# Nanobody mutations against a Caulobacter polyketide cyclase

The target was a Caulobacter protein of the polyketide cyclase / dehydrase and lipid transport family.

Target sequence: MILETEIDIAAPPTKVWRTLSEFGAYPRWHPHWEIEGVPVQGARLYIRIGSNPEKRMRVRARVIGMAPGEEVAFRSGPFFARSYEYFRLEPSKRGTLLRHTNEITGLAALQFKFKEEYEKLVRIYDFRLEALAKYVTTSTPLKAVARSRPRTRI

Starting nanobody: QVQLVESGGGLVQPGGSLRLSCAASGFTFSNYDMAWFRQAPGKEREGVSWLGSKYDPPTYVDSVKDRFTISRHNANNTVYLQMNMLKPEDTAIYYCAALRIFPDYGVIFVLHYWGQGTQVTVSS

A model of the two together, with the target as the first chain:
């Protein structure tokens, strides 16, 4: 099974790439993931996944693609139920076109024969890409907010 | 201490039938999907049938559809594979598997346990 989603982001490709490739910063924008590991081809990762940060499940993954400024890709799951995710970006008239390709194989693919399960996954991926777009287009640094007036208000 | 023990394999003529059983222990059986896999000599292990823990319709690989029937008996912690109209191509070691698949936002986590396998040979 292959599922593709995309979003055109009003931000330069370098900013979008930095956000995708800074694995330690994922909690700042990603609604479901925290990544443990380095952004290097072939690296082993753990992805802590779930909507509640206090109850996330820790999943083994691997970096299977790393082309700076162009692609980052992940593999998870055992030989009979694998997920491959490719995040590819290119310049667009508005800034950056980001494409997410998810290939799901084996027994895991059987779950998505049901339309409702497939549609849930589409909604999750759209939500995730929108969260990235919102983060990169909201350009205000957090330190500017944190330091502006904490003592004058108190 | 998880155990899956397959039984019911053997030698059978083409067109014959066998019933495989898989007895499970050491985990909450009703929470797991049950599956049969097989491995023919010189080939990779392949999925045969899958039965969900929530009474979803069973799934079969196309080559066994309408010939094989998967079922489970939660009271006995047992999963079955009824194999009818057996062909020489069905010759393999058959493995029982207990699975919990977590569809988690583009990544897949699978708790999985395997039996030791039972030989099925279809020959004249």

All structures and outcomes here were computed, and none was measured at the bench. Numbering runs sequentially along each chain, without an antibody scheme.

The starting binder engaged mainly through CDR3, which lay against target strand residues Trp33, Ile49, Val59 and Ser83. Its framework covered the target's Phe79–Phe80 loop, and CDR2 met the helix bearing target Leu107 and Leu110. Each step mutated the template, meaning the best design so far.

## 1. P103F

With P103F, predicted binding rose greatly over the starting design. In CDR3, proline had touched only target Phe112, whereas phenylalanine also reached Ile104 and Leu121. The larger ring probably filled a hydrophobic space that proline left open. This became the template.

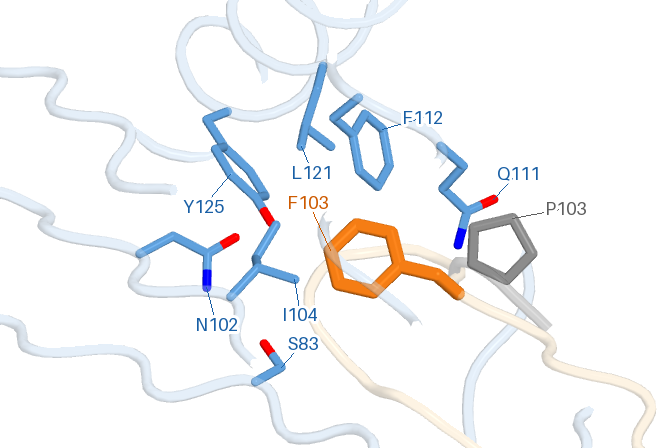
P103F near target Ile104, Phe112 and Leu121, with the old side chain gray, the new one orange and target residues blue. The close-ups each come from a single predicted structure, whose polar contacts are dashed; the discussion ignores those that don't recur across predictions.

## 2. P57S and V107L

For P57S with V107L, predicted binding was higher. Binder position 57, in CDR2, made no consistent contact either way. Leucine in CDR3 kept target Trp33 and Val59 and traded Ile49 for Ile47 and Ser76. Its longer reach may have suited this nonpolar strand surface, though neither mutation was tested alone. Both were kept.

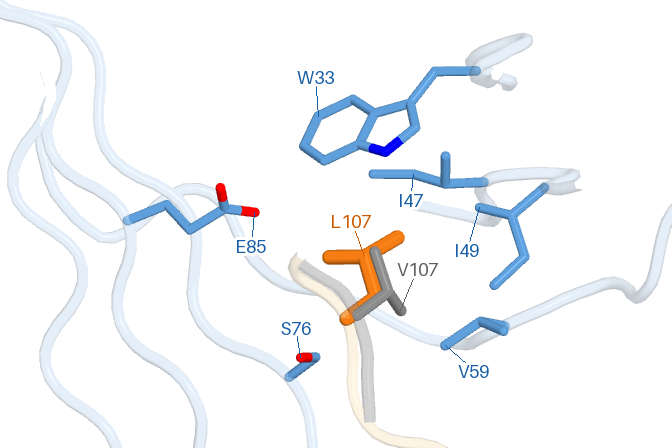
V107L beside target Trp33, Ile47, Val59 and Ser76.

## 3. Y105F and I108L

The binder received Y105F and I108L, and the predicted outcome was an improvement. Binder Phe105 retained only target His32 among the tyrosine's partners. Binder Leu108 stayed against target Arg82, Ser83 and Ala108 but lost a backbone hydrogen bond to Ser76. These sparser contacts did not explain the gain. Both mutations entered the template.

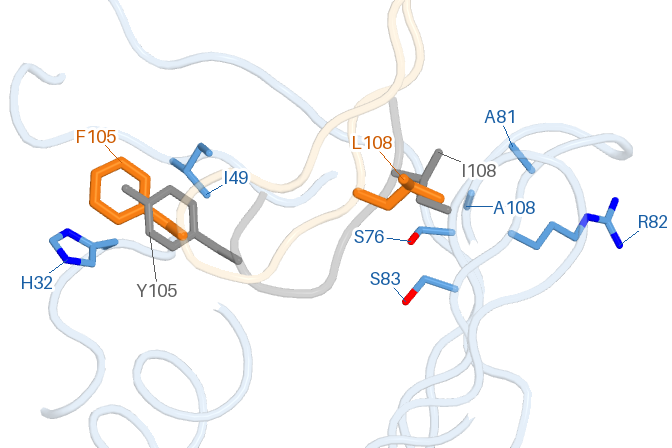
Y105F and I108L with target His32, Arg82, Ser83 and Ala108.

## 4. I101H and V110I

I'd call I101H with V110I a heavy loser for predicted binding. Binder Ile101 had rested on target Leu107 and Ala108, while histidine only grazed Gln111. Binder position 110 kept target Pro78 but exchanged Phe80 for Ala81. Either loss of hydrophobic packing could have been responsible, and the template stood.

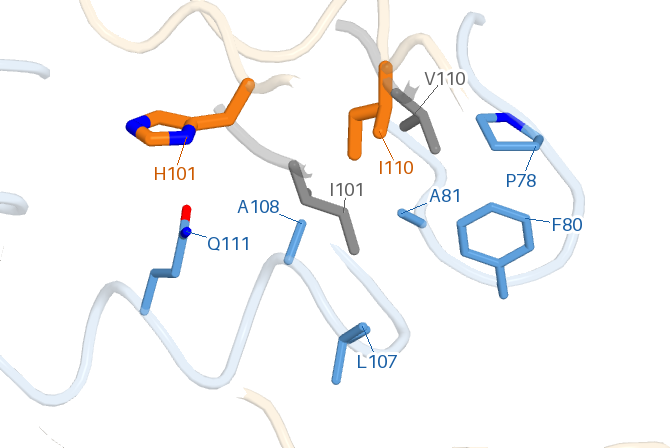
I101H and V110I near target Pro78, Phe80, Leu107 and Gln111.

## 5. S57R and F105G

S57R with F105G gave a far worse binder in the prediction. Binder Ser57 had brushed target Lys113, and arginine found no stable partner. Glycine made a backbone hydrogen bond to target Trp33 but had no ring to lay against His32. Lost packing, a looser CDR3 or charge repulsion from the arginine might have contributed. Neither mutation was kept.

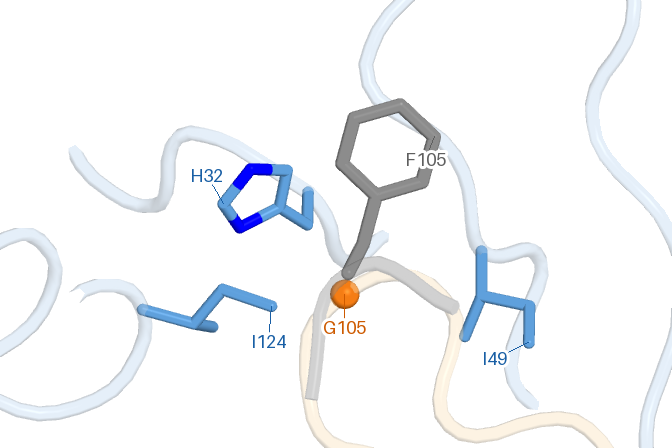
F105G beside target His32, Ile49 and Ile124.

## 6. G52P and F109V

Once G52P and F109V were made, the modelled interaction was strengthened. Binder position 52 had no lasting target contact before or after. Binder Val109 kept target Met57 but gave up Ile49 and Val59, while binder Phe105 gained target Gly50. Proline may have stiffened CDR2, or valine may have let CDR3 settle. Both were carried forward.

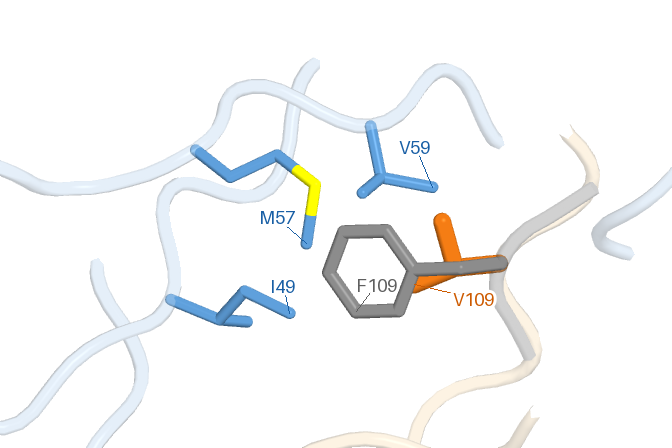
F109V against target Ile49, Met57 and Val59.

## 7. L108W

With L108W, binding was expected to fall sharply relative to the template. Tryptophan kept the leucine's partners, added target Gly77, Ile104 and Phe112, and hydrogen-bonded to the backbone of Ala81 and Arg82. However, binder Trp50 lost target Leu110, and binder Ile101 lost target Leu107 and Gln111. The bulky ring probably pushed the binder off that helix. Leucine stayed.

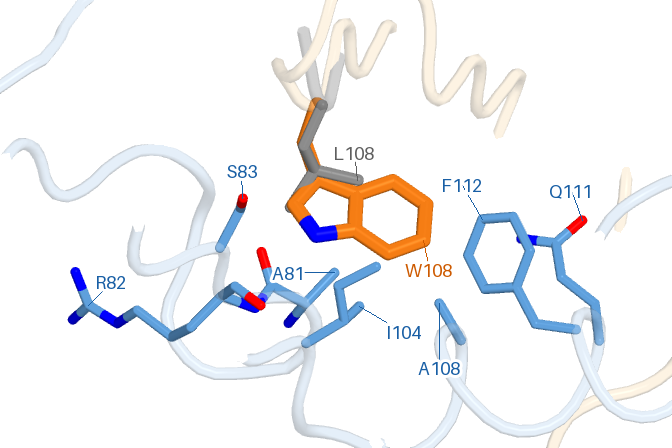
L108W among target Ala81, Arg82, Ile104 and Phe112.

## 8. L99T and L107Y

For L99T with L107Y, predicted binding was lower. Binder Thr99 still touched target Phe80, and binder Tyr107 added Ser76 to the leucine's strand contacts. Binder Phe105, however, lost its backbone hydrogen bond to target Trp33. Tyrosine may have displaced the loop, or the smaller, polar threonine may have covered Phe80 less well. The template was unchanged.

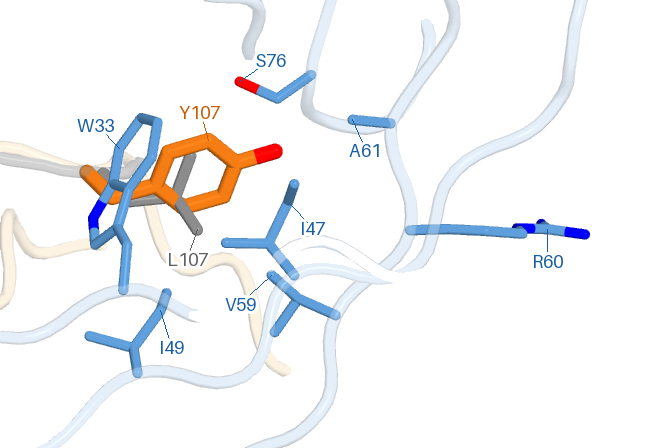
L107Y with target Trp33, Ile47, Ile49, Val59 and Ser76.

## 9. F105H

The mutation F105H brought essentially no change in predicted binding. Histidine kept target His32 and Gly50 but lost Ile49 and the backbone bond to Trp33. A more polar ring seemed adequate beside this target loop, but phenylalanine was retained.

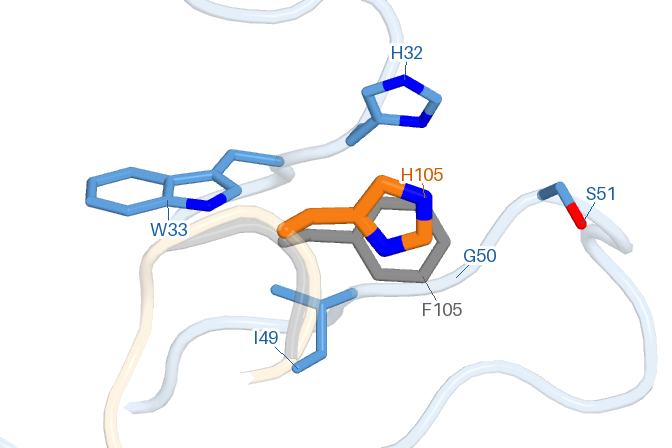
F105H near target His32, Trp33, Ile49 and Gly50.

## 10. F103E and F105G

I'd count F103E with F105G as a loser for predicted binding. Glutamate kept target Phe112 and Leu121 and formed a salt bridge with Lys120, but lost Ile104. Glycine preserved only the backbone bond to target Trp33. The salt bridge apparently could not make up for removing both rings, and the pair was dropped.

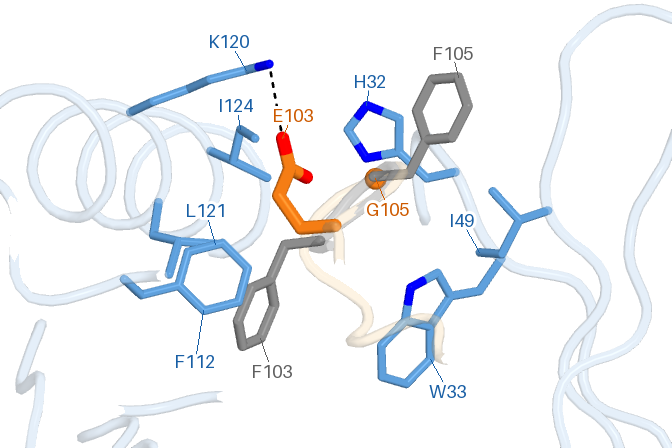
F103E and F105G with target His32, Trp33, Phe112, Lys120 and Leu121.

## 11. F103D

F103D alone produced a worse predicted binder. Aspartate stayed near target Phe112 and Leu121 and hydrogen-bonded to Tyr125, but did not reach Ile104. Binder Gly106 also lost its backbone bond to target Tyr125. Placing a carboxylate among hydrophobic side chains probably cost more than the new bond returned. Phenylalanine remained.

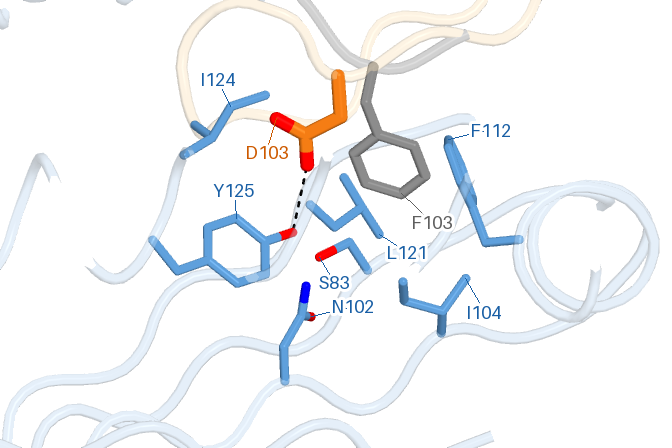
F103D among target Ile104, Phe112, Leu121 and Tyr125.

## 12. W50L and H112I

Once W50L and H112I were made, the computed interaction was badly undermined. Binder Leu50 still met target Leu107 and Leu110, and binder Ile112 still met Phe80, although framework Phe37 lost target Phe79. The contacts explained little, but leucine may have covered the helix less fully than tryptophan. Both mutations were discarded.

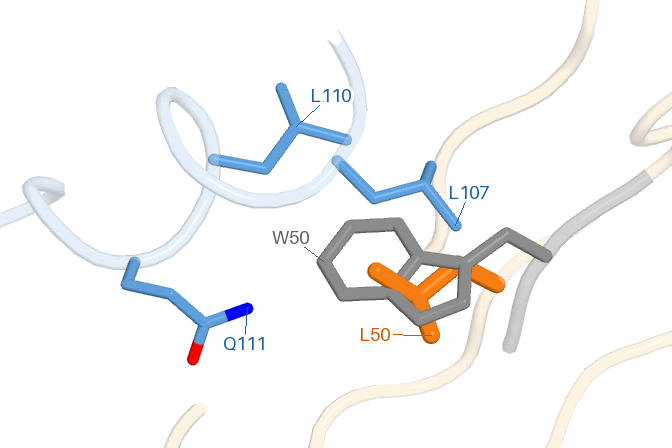
W50L facing target Leu107, Leu110 and Gln111.

## 13. S57V and F105H

With S57V and F105H, binding was expected to stay about level with the template. Valine gave up the hydrogen bond that serine by then made to target Lys113, and histidine held only target His32. The serine's bond therefore seemed dispensable. The template stayed as it was.

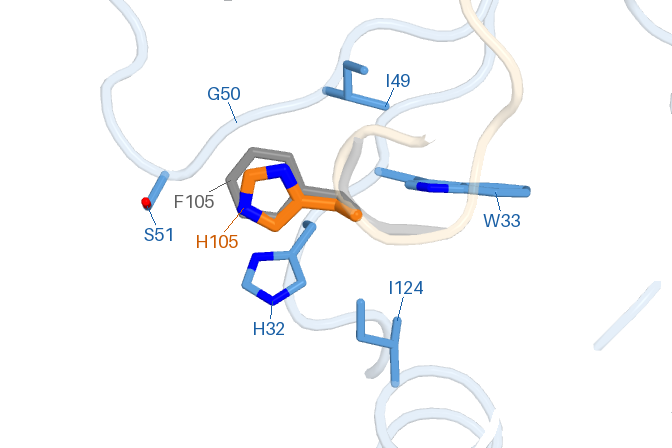
F105H beside target His32, Gly50 and Ser51.

## 14. Y55F and G106K

For Y55F with G106K, predicted binding dropped. In CDR2, phenylalanine kept target Phe114 but lost Lys113. Lysine replaced the glycine's backbone bond to target Tyr125 with a hydrogen bond to the Ile124 backbone, and lay against Ile124, Phe127 and Arg128. A long, positive side chain beside that arginine may have been unfavorable, though the mutations were not separated. Neither was adopted.

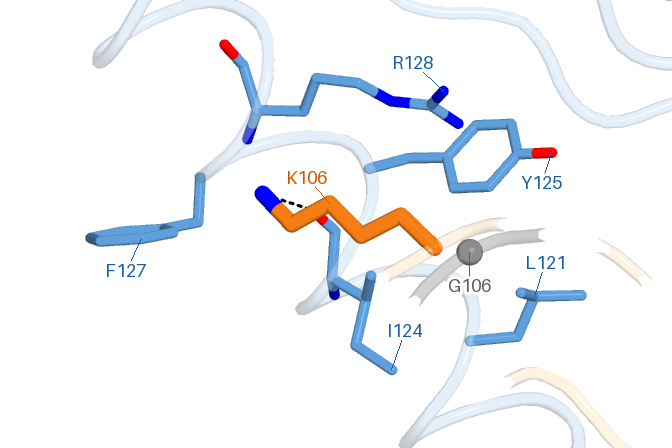
G106K near target Ile124, Tyr125, Phe127 and Arg128.

## 15. I101L and V110L

The binder received I101L and V110L, and the predicted result was a steep decline. Binder Leu101 left target Leu107, Ala108 and Gln111 for Ala81, while binder Leu110 kept only Pro78. Binder Arg45 also lost target Phe79, and binder His112 and Trp114 lost Phe80. Since both replacements were hydrophobic, shape probably mattered here. The template was retained.

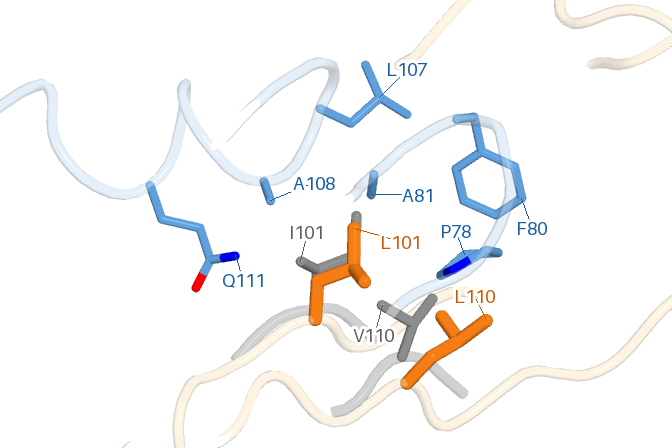
I101L and V110L with target Pro78, Phe80, Ala81 and Leu107.

## 16. D33E and H112Q

I'd call D33E with H112Q neutral for predicted binding. In CDR1, glutamate only skimmed target Gln111, as aspartate had. Glutamine took over the histidine's contact with target Phe80, suggesting that a ring was unnecessary there. Neither mutation was carried forward.

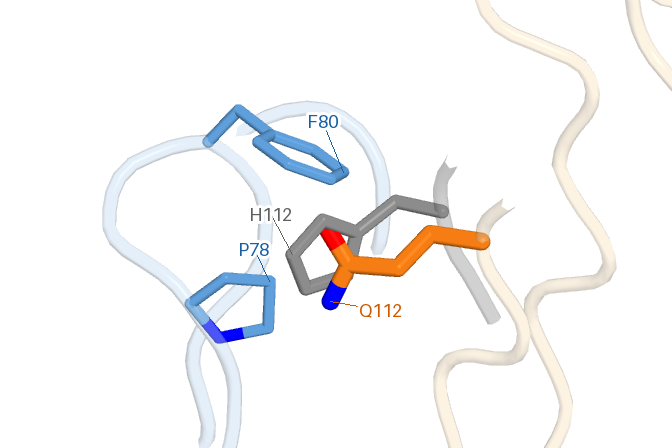
H112Q beside target Pro78 and Phe80.

## The best design

The template from step 6 was the best overall, carrying G52P, P57S, P103F, Y105F, V107L, I108L and F109V. It was predicted to bind far better than the start, with a confidently modelled interface.

Final sequence: QVQLVESGGGLVQPGGSLRLSCAASGFTFSNYDMAWFRQAPGKEREGVSWLPSKYDSPTYVDSVKDRFTISRHNANNTVYLQMNMLKPEDTAIYYCAALRIFFDFGLLVVLHYWGQGTQVTVSS

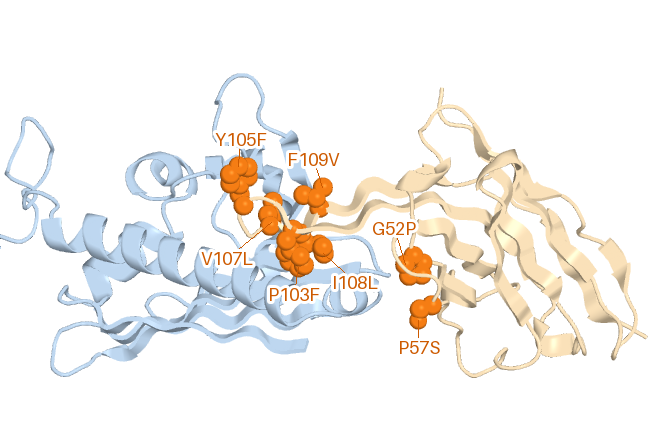
The final complex, with the target pale blue, the binder pale orange and side chains that differ from the start as orange spheres.

## What the target wants

The predictions favored a closely fitted, hydrophobic CDR3. The clearest preference was phenylalanine at binder position 103, against target Ile104, Phe112 and Leu121. Leucines at binder positions 107 and 108 covered the target's strands, with valine sufficient at 109. Position 105 accepted phenylalanine or histidine beside target His32.

The favored designs also kept binder Trp50 and Ile101 on the target's Leu107 helix, and binder Gly106 bonded to target Tyr125. Binder Leu99, Val110 and the framework held the target's Phe79–Phe80 loop. Much of this evidence came from paired mutations, so individual contributions remained uncertain.

The predictions argued against acidic residues at binder position 103 and tryptophan at 108. Less directly, they disfavored glycine at 105, lysine at 106, tyrosine at 107 and reshaping 101 and 110 together. Added contacts tended not to help when established packing was lost.